Side-chain swaps in a minibinder against an ADP-ribosyltransferase

The target is an ADP-ribosyltransferase: MTTWWHGGRFPADGLLIPQPMMRSGRPGDGWVYITSERDLAATYAATLRGAWLMQVEPVGDIEPDPESRLDTSFRCRSARVLRRYTLSRAELEQRRAVMASLGITP

Starting minibinder: MKVKSKEEREQLLKLLKIASDIAGGKISILVKKEDVTKSAIFNLGGKEFTLEEIEEVAEENGIPYKVKEV

Modelled complex:
Amino acid sequence: MTTWWHGGRFPADGLLIPQPMMRSGRPGDGWVYITSERDLAATYAATLRGAWLMQVEPVGDIEPDPESRLDTSFRCRSARVLRRYTLSRAELEQRRAVMASLGITP
Amino acid sequence: MKVKSKEEREQLLKLLKIASDIAGGKISILVKKEDVTKSAIFNLGGKEFTLEEIEEVAEENGIPYKVKEV
């Protein structure tokens, strides 16, 4: 069984649905993005304001992320949050420093 | 000196992809003004990369970027 992860804002009812607006300011595309790689999701969770690392269960079909070169990036129409996690201070600082070198700050 | 492994290059790509997604396009690789050479060293994900190596991975994978002095 594949373990799925998402780094993002925690949905109040435990159901991730596509957002109307991306953090970048671009309109949402109708998908929830998930990954089999905890580290990928953890970087989003550390970098995005108000974000959590979440273990999720996709609802319905999943498909590969068409814009990703990674074979571990997928998308679905919704996902149920199974658990959410707090990153340690050390992990937050490490992941944020990496993103800051690439011009990304929370 | 040493050529980065496929795994090291893929780890870098993962980080660049995340940064690109958050930025909504072009990422800004920040270089200190005192490090105006191509030998600037970046510690990304516990591995060291030169600016040139980061540029190569970004270009090979179609990730738009710019270099910004700070």

All structures and binding effects here are computed predictions, and none is an experimental measurement.

1. With Ala19→Tyr introduced in the binder's first helix, predicted affinity rises. Alanine touches only target Leu102, whereas tyrosine also reaches target Thr43, Val98, Met99 and Ile104. The ring probably helps by covering more of this mostly hydrophobic patch. Binder Lys14 also gains a salt bridge to target Asp39. This variant becomes the baseline, the design on which further swaps are made.

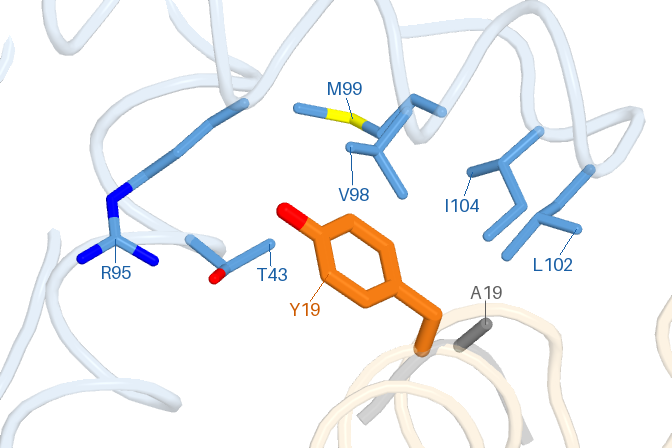
Ala19→Tyr, with the old side chain gray, the new one orange, and target residues including Val98, Met99 and Leu102 blue. In every panel, a dashed line is a polar contact in that particular model; the text counts only contacts that most of the models share.

2. Under Lys14→Asn, Tyr19→Ala, Val36→Lys and Ala58→Leu, modelled binding is impaired. Binder position 14 trades salt bridges with target Glu37 and Asp39 for a hydrogen bond to Glu37, and Ala19 keeps only part of the ring's packing. Either loss could matter, while positions 36 and 58 make no lasting target contact. The baseline stays.

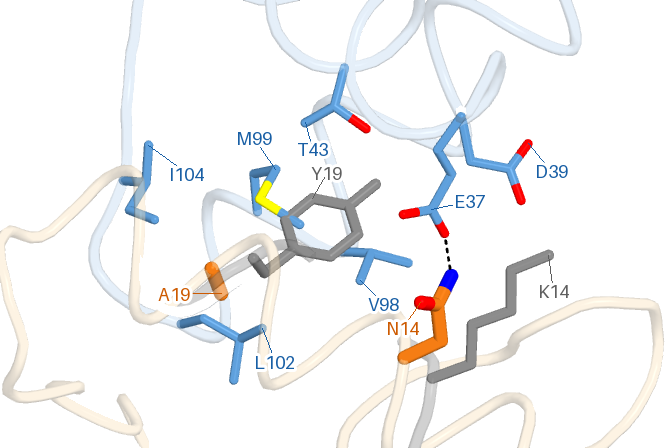
Tyr19→Ala and Lys14→Asn, with target Glu37, Asp39, Met99 and Leu102.

3. Leu30→Lys, in the binder's first strand, is predicted to bind worse than the baseline. The backbone hydrogen bond to target Ser101 survives, and lysine adds packing against that serine. Binder Leu15 loses contact with target Val98, but the contacts offer no clear explanation. The swap is dropped.

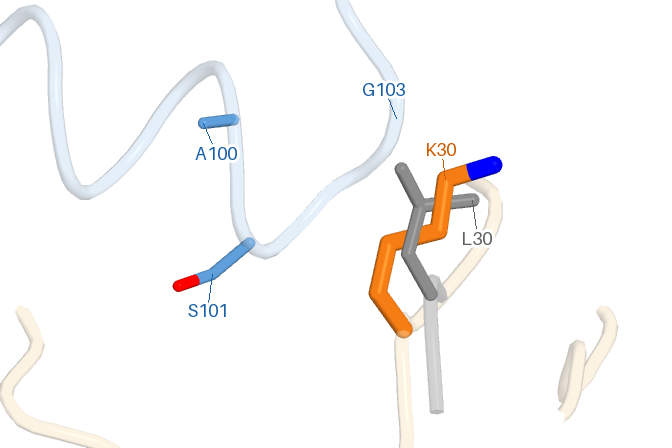
Leu30→Lys beside target Ala100, Ser101 and Gly103.

4. If we introduce Leu15→Arg, Tyr19→Ile, Asp21→Pro and Leu30→Asp, we see far looser predicted binding. The binder cannot be placed reliably, so its new contacts are unknown. Proline may distort the first helix, and arginine puts a charge where leucine lay against target Val98, but no swap can be singled out. None is kept.

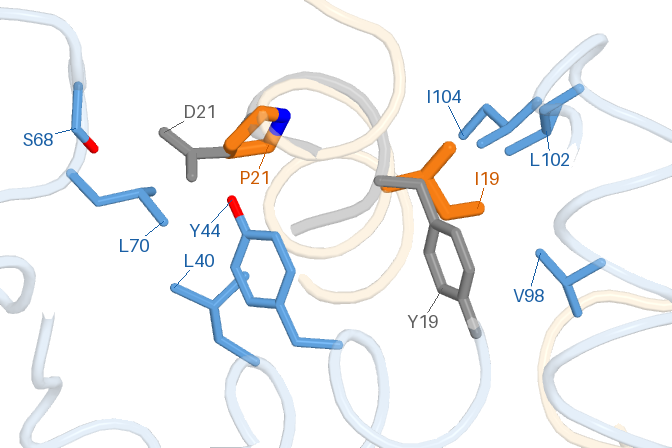
Tyr19→Ile and Asp21→Pro overlaid on the baseline pose, near target Ser68, Leu70 and Leu102.

5. Against the baseline, the variant with Asp21→Trp and Ser28→Val loses heavily on computed affinity and is discarded. No dependable binding arrangement emerges. In the baseline, binder Asp21 hydrogen-bonds to target Ser68, and binder Ser28 pairs with the backbone of target Leu102 and Gly103. Tryptophan may be too bulky beside the Ser68 loop, though valine could share the blame.

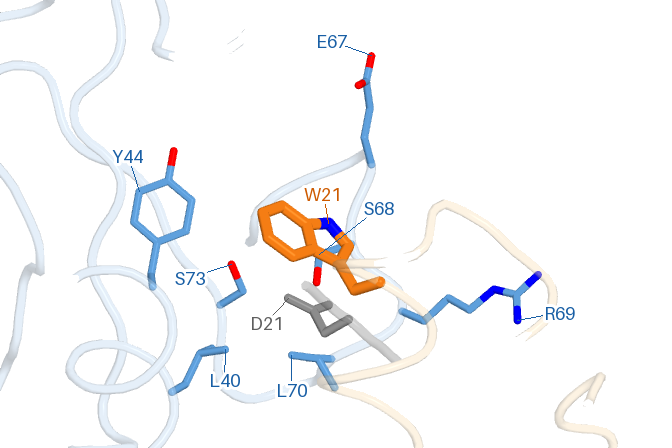
Asp21→Trp, with target Tyr44, Ser68, Leu70 and Ser73.

6. As a result of Lys14→Asn, Tyr19→Ala, Asp21→Glu and Val36→Lys, predicted affinity drops. The binder gives up the Lys14 salt bridges and most of the packing at position 19. Its Glu21 lacks aspartate's hydrogen bond to target Ser68 and only grazes target Met22, Arg23, Ser24 and Tyr44. These losses plausibly add up, and the baseline stands.

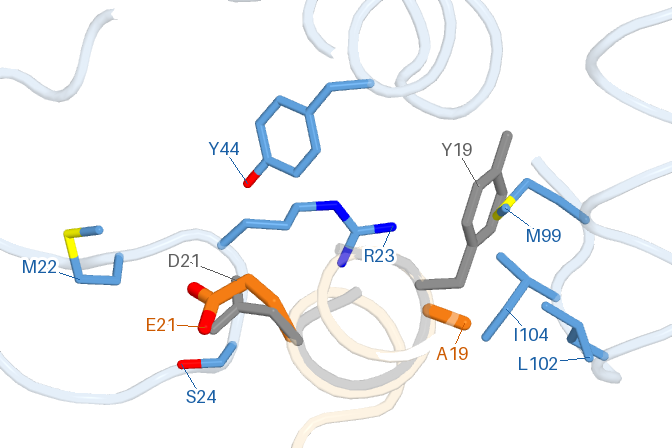
Tyr19→Ala and Asp21→Glu, with target Arg23, Tyr44 and Leu102.

7. With Lys14→Arg, Ile18→Val, Ala23→Leu and Leu44→Val introduced, expected affinity falls sharply. There is no trustworthy pose to inspect. The valines shorten binder side chains that touched target Leu40 and Val98, respectively, while Leu23 might crowd target Ile104. Arginine keeps the charge but changes its reach. The cause is unresolved, and the set is rejected.

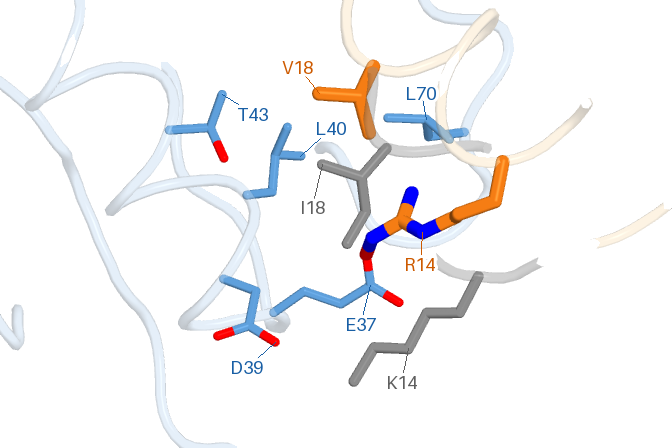
Ile18→Val and Lys14→Arg, with target Glu37, Asp39 and Leu40.

8. Under Asp21→Ser and Val36→Lys, predicted binding is impaired. Aspartate hydrogen-bonds to target Ser68 and rests against target Leu70, but the shorter serine only brushes them. Since binder Lys36 has no stable target contact, lost reach at position 21 is the likelier cause. Neither swap carries forward.

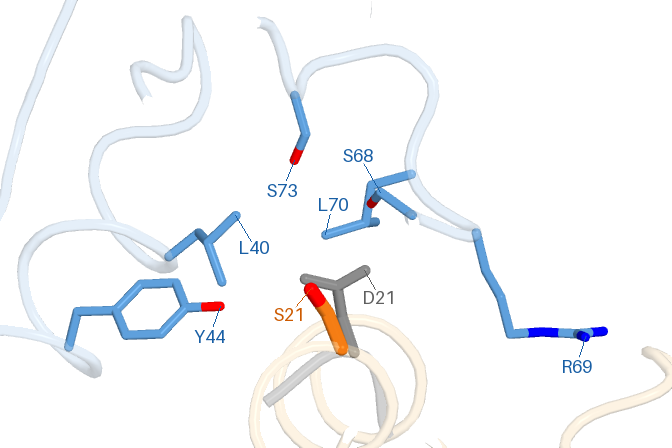
Asp21→Ser near target Leu40, Tyr44, Ser68 and Leu70.

9. The combination of Ile18→Phe, Asp21→Gln, Ile22→Tyr and Ile29→Asn is computed to bind far worse than the baseline. It yields no reliable complex and is set aside. Binder Ile18 and Ile22 normally sit against the target helix around Leu40, and aromatic rings at both may overfill that space, although the other swaps could contribute.

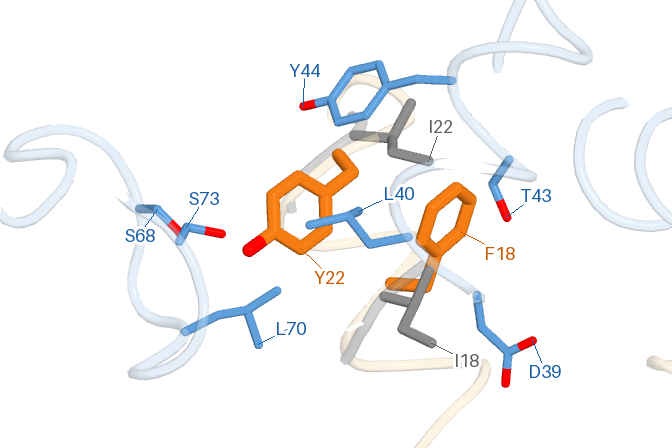
Ile22→Tyr and Ile18→Phe overlaid on the baseline pose, with target Leu40, Thr43 and Tyr44.

10. If we introduce Tyr19→Ala, Asp21→Glu, Leu30→Lys and Glu55→Ile, we see tighter predicted binding. Glutamate keeps the hydrogen bond to target Ser68, adds one to target Ser73 and lies against target Leu40 and Leu70. Its extra length may outweigh repulsion from nearby target Asp65. With the tyrosine gone, binder Leu16, Ile18 and Ile22 regain contacts with target Leu102, Thr43 and Ile104, respectively. Binder Lys30 keeps the backbone pairing, and Ile55 makes no lasting contact. Context evidently matters, since Ala19 and Glu21 appear in losing variant 6, and Lys30 loses alone. No single swap earns the credit, and all four enter the baseline.

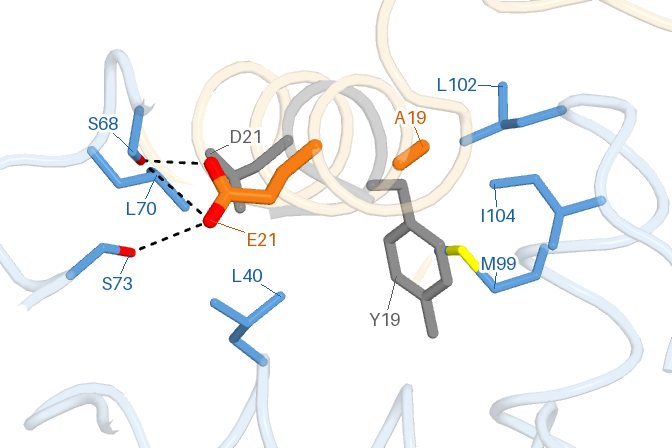
Asp21→Glu and Tyr19→Ala, with target Ser68, Ser73, Met99 and Leu102.

11. Against the baseline, the variant with Val36→Lys and Gly45→Asp, both in binder loops, wins on predicted affinity. Local contacts do not explain it: Lys36 has no stable target partner, and Asp45 only skims target Gln94. The benefit may be indirect, as binder Ile41 gains a backbone hydrogen bond to target Ser101 and binder Leu15 reaches target Met99. Both swaps join the baseline.

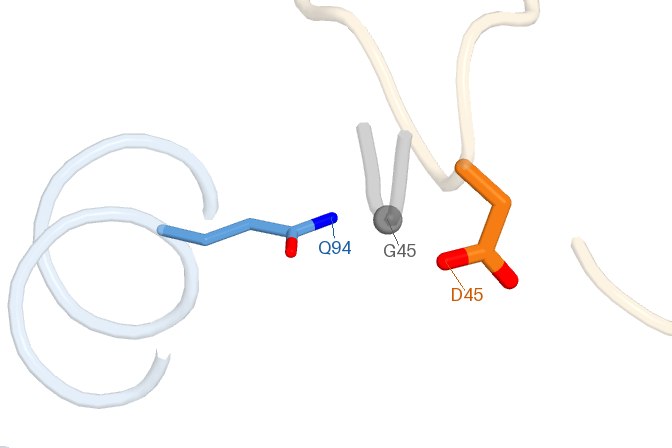
Gly45→Asp beside target Gln94.

12. As a result of Lys14→Glu, Ser28→Leu, Ile29→Phe and Ile63→Tyr, much of the modelled affinity is lost. The binder shifts, and its Glu14 leaves target Glu37 and Asp39 for Leu40, Ser68 and Leu70, consistent with charge repulsion. Binder Leu28 keeps the backbone bond to target Gly103 but loses that to Leu102. New packing of binder Phe29 against Leu102 apparently cannot compensate. The baseline is unchanged.

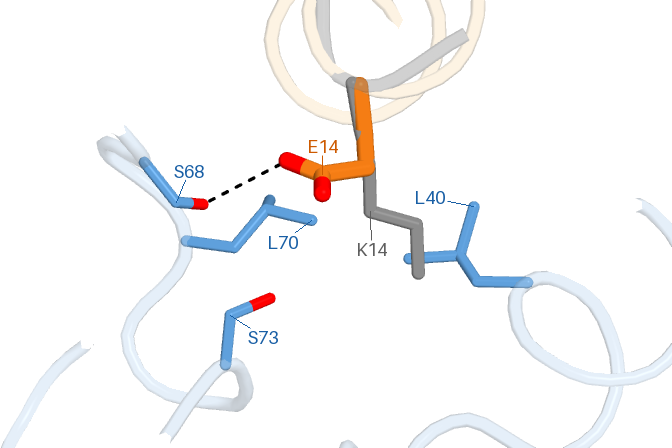
Lys14→Glu, with target Leu40, Ser68, Leu70 and Ser73.

13. With Ile18→Tyr introduced in the first helix, predicted affinity falls. Tyrosine hydrogen-bonds to target Glu37 and reaches target Leu70, but gives up target Thr43. Meanwhile binder Lys14 loses its salt bridge to target Asp39, and binder Glu21 comes off target Leu40. The ring seems to cost its neighbors more than it adds, so isoleucine stays.

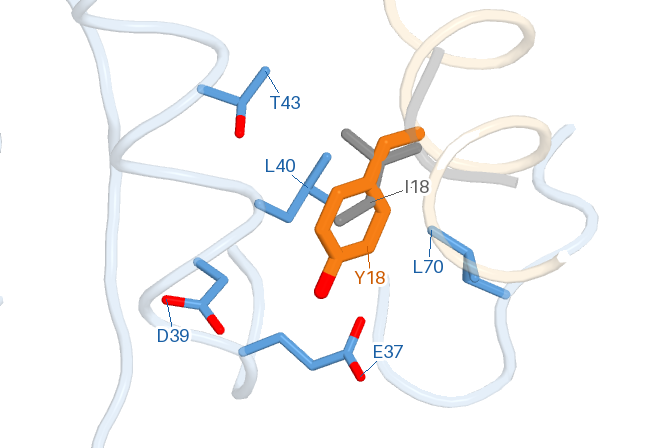
Ile18→Tyr among target Glu37, Asp39, Leu40, Thr43 and Leu70.

14. Under Lys14→Asn alone, computed binding is severely impaired. Asparagine hydrogen-bonds to target Glu37, but a neutral amide cannot replace the salt bridges to Glu37 and Asp39. The binder also shifts, bringing its Asp45 near the like charge of target Asp39. This isolated swap suggests that lysine helps position the whole helix, and Lys14 is retained.

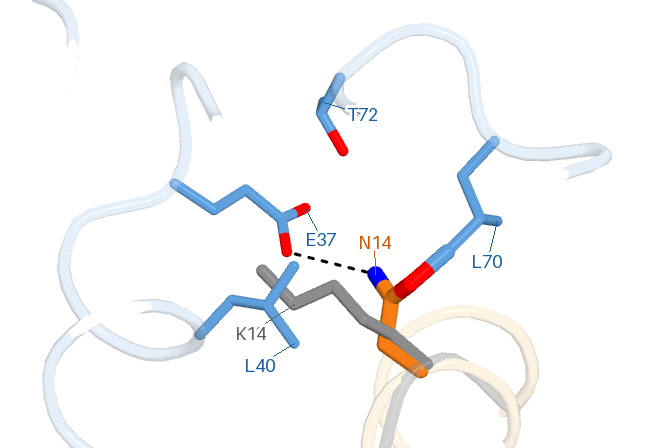
Lys14→Asn near target Glu37, Leu40 and Leu70.

15. Ile18→Tyr together with Glu21→Ser is predicted to bind worse than the baseline. Serine hydrogen-bonds to target Tyr44 in place of glutamate's bonds to target Ser68 and Ser73. Tyrosine again bonds to target Glu37, and this time binder Lys14 loses its salt bridge to that residue. The ring may be competing with lysine for the acidic patch. Neither swap is kept.

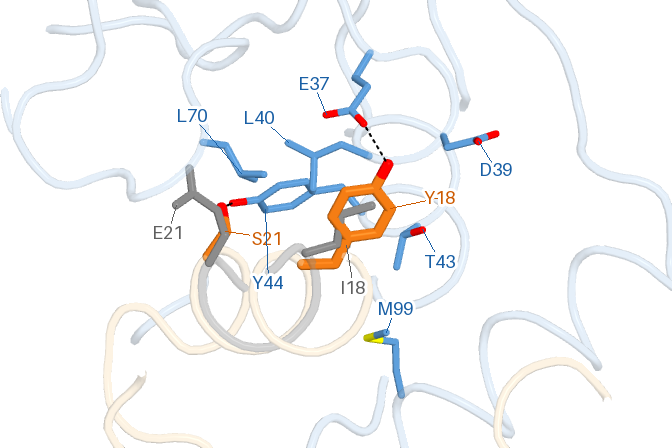
Glu21→Ser and Ile18→Tyr, with target Glu37, Asp39 and Tyr44.

16. If we introduce Ile27→Val in the first strand, we see about the same predicted binding. Valine settles against target Leu102, which isoleucine only grazed, while binder Leu15 and Ala23 lose touch with target Met99 and Ile104, respectively. These changes may cancel out, and the baseline keeps isoleucine.

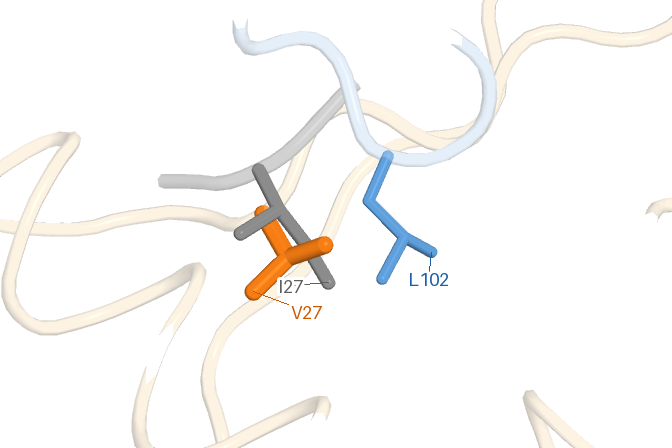
Ile27→Val beside target Leu102.

17. Against the baseline, the variant with Lys36→Pro and Asp45→Tyr loses on expected affinity. Tyrosine adds a hydrogen bond to target Asp39, and proline makes no stable contact. However, binder Ile41 loses its backbone bond to target Ser101, and binder Phe42 leaves target Val98. Either loop swap could be unsettling the second strand, and both are dropped.

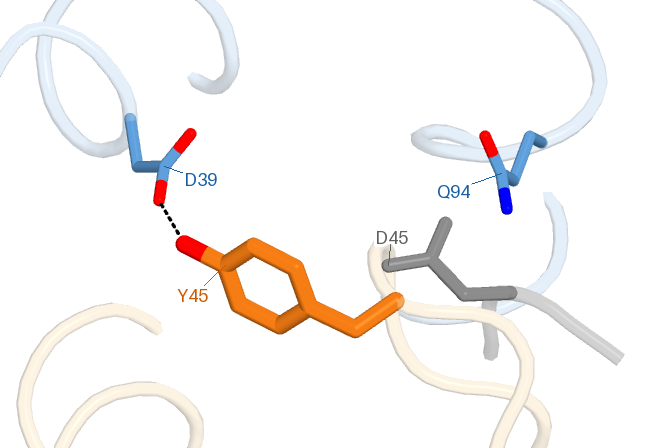
Asp45→Tyr, with target Asp39 and Gln94.

The best design overall is variant 11, which has a confidently modelled interface and is predicted to bind far better than the start. Its net swaps are Asp21→Glu, Leu30→Lys, Val36→Lys, Gly45→Asp and Glu55→Ile.

Final sequence: MKVKSKEEREQLLKLLKIASEIAGGKISIKVKKEDKTKSAIFNLDGKEFTLEEIIEVAEENGIPYKVKEV

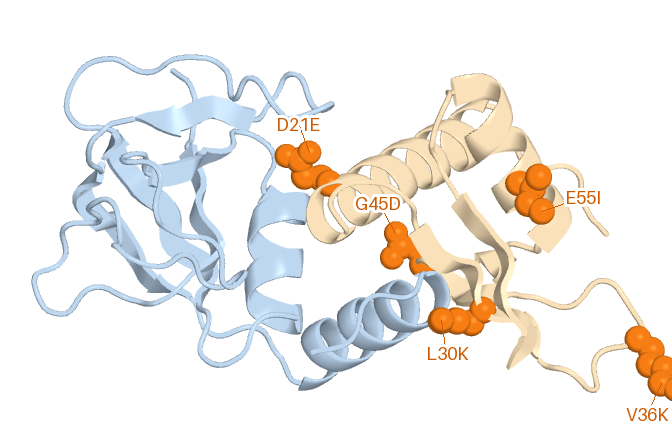
The final complex, with the target pale blue, the binder pale orange and side chains that differ from the start as orange spheres.

The predictions favor a binder helix with lysine at position 14, facing target Glu37 and Asp39, and a side chain at 21 able to hydrogen-bond to target Ser68 and Ser73, as glutamate does in the best design. They favor isoleucines at binder positions 18 and 22 against target Leu40 and Thr43, with binder Leu15, Leu16, Ala19 and Ala23 covering the hydrophobic stretch from target Val98 to Ile104. Position 19 can also take tyrosine, depending on its neighbors.

Beside the helix, the favored design hydrogen-bonds through its backbone at positions 28, 30 and 41 to target Ser101 through Gly103, with binder Phe42 adding nonpolar packing. The predictions argue against removing the positive charge at 14 or placing an aromatic ring at 18. Less certainly, because those swaps come in groups, they also disfavor serine, proline or tryptophan at 21.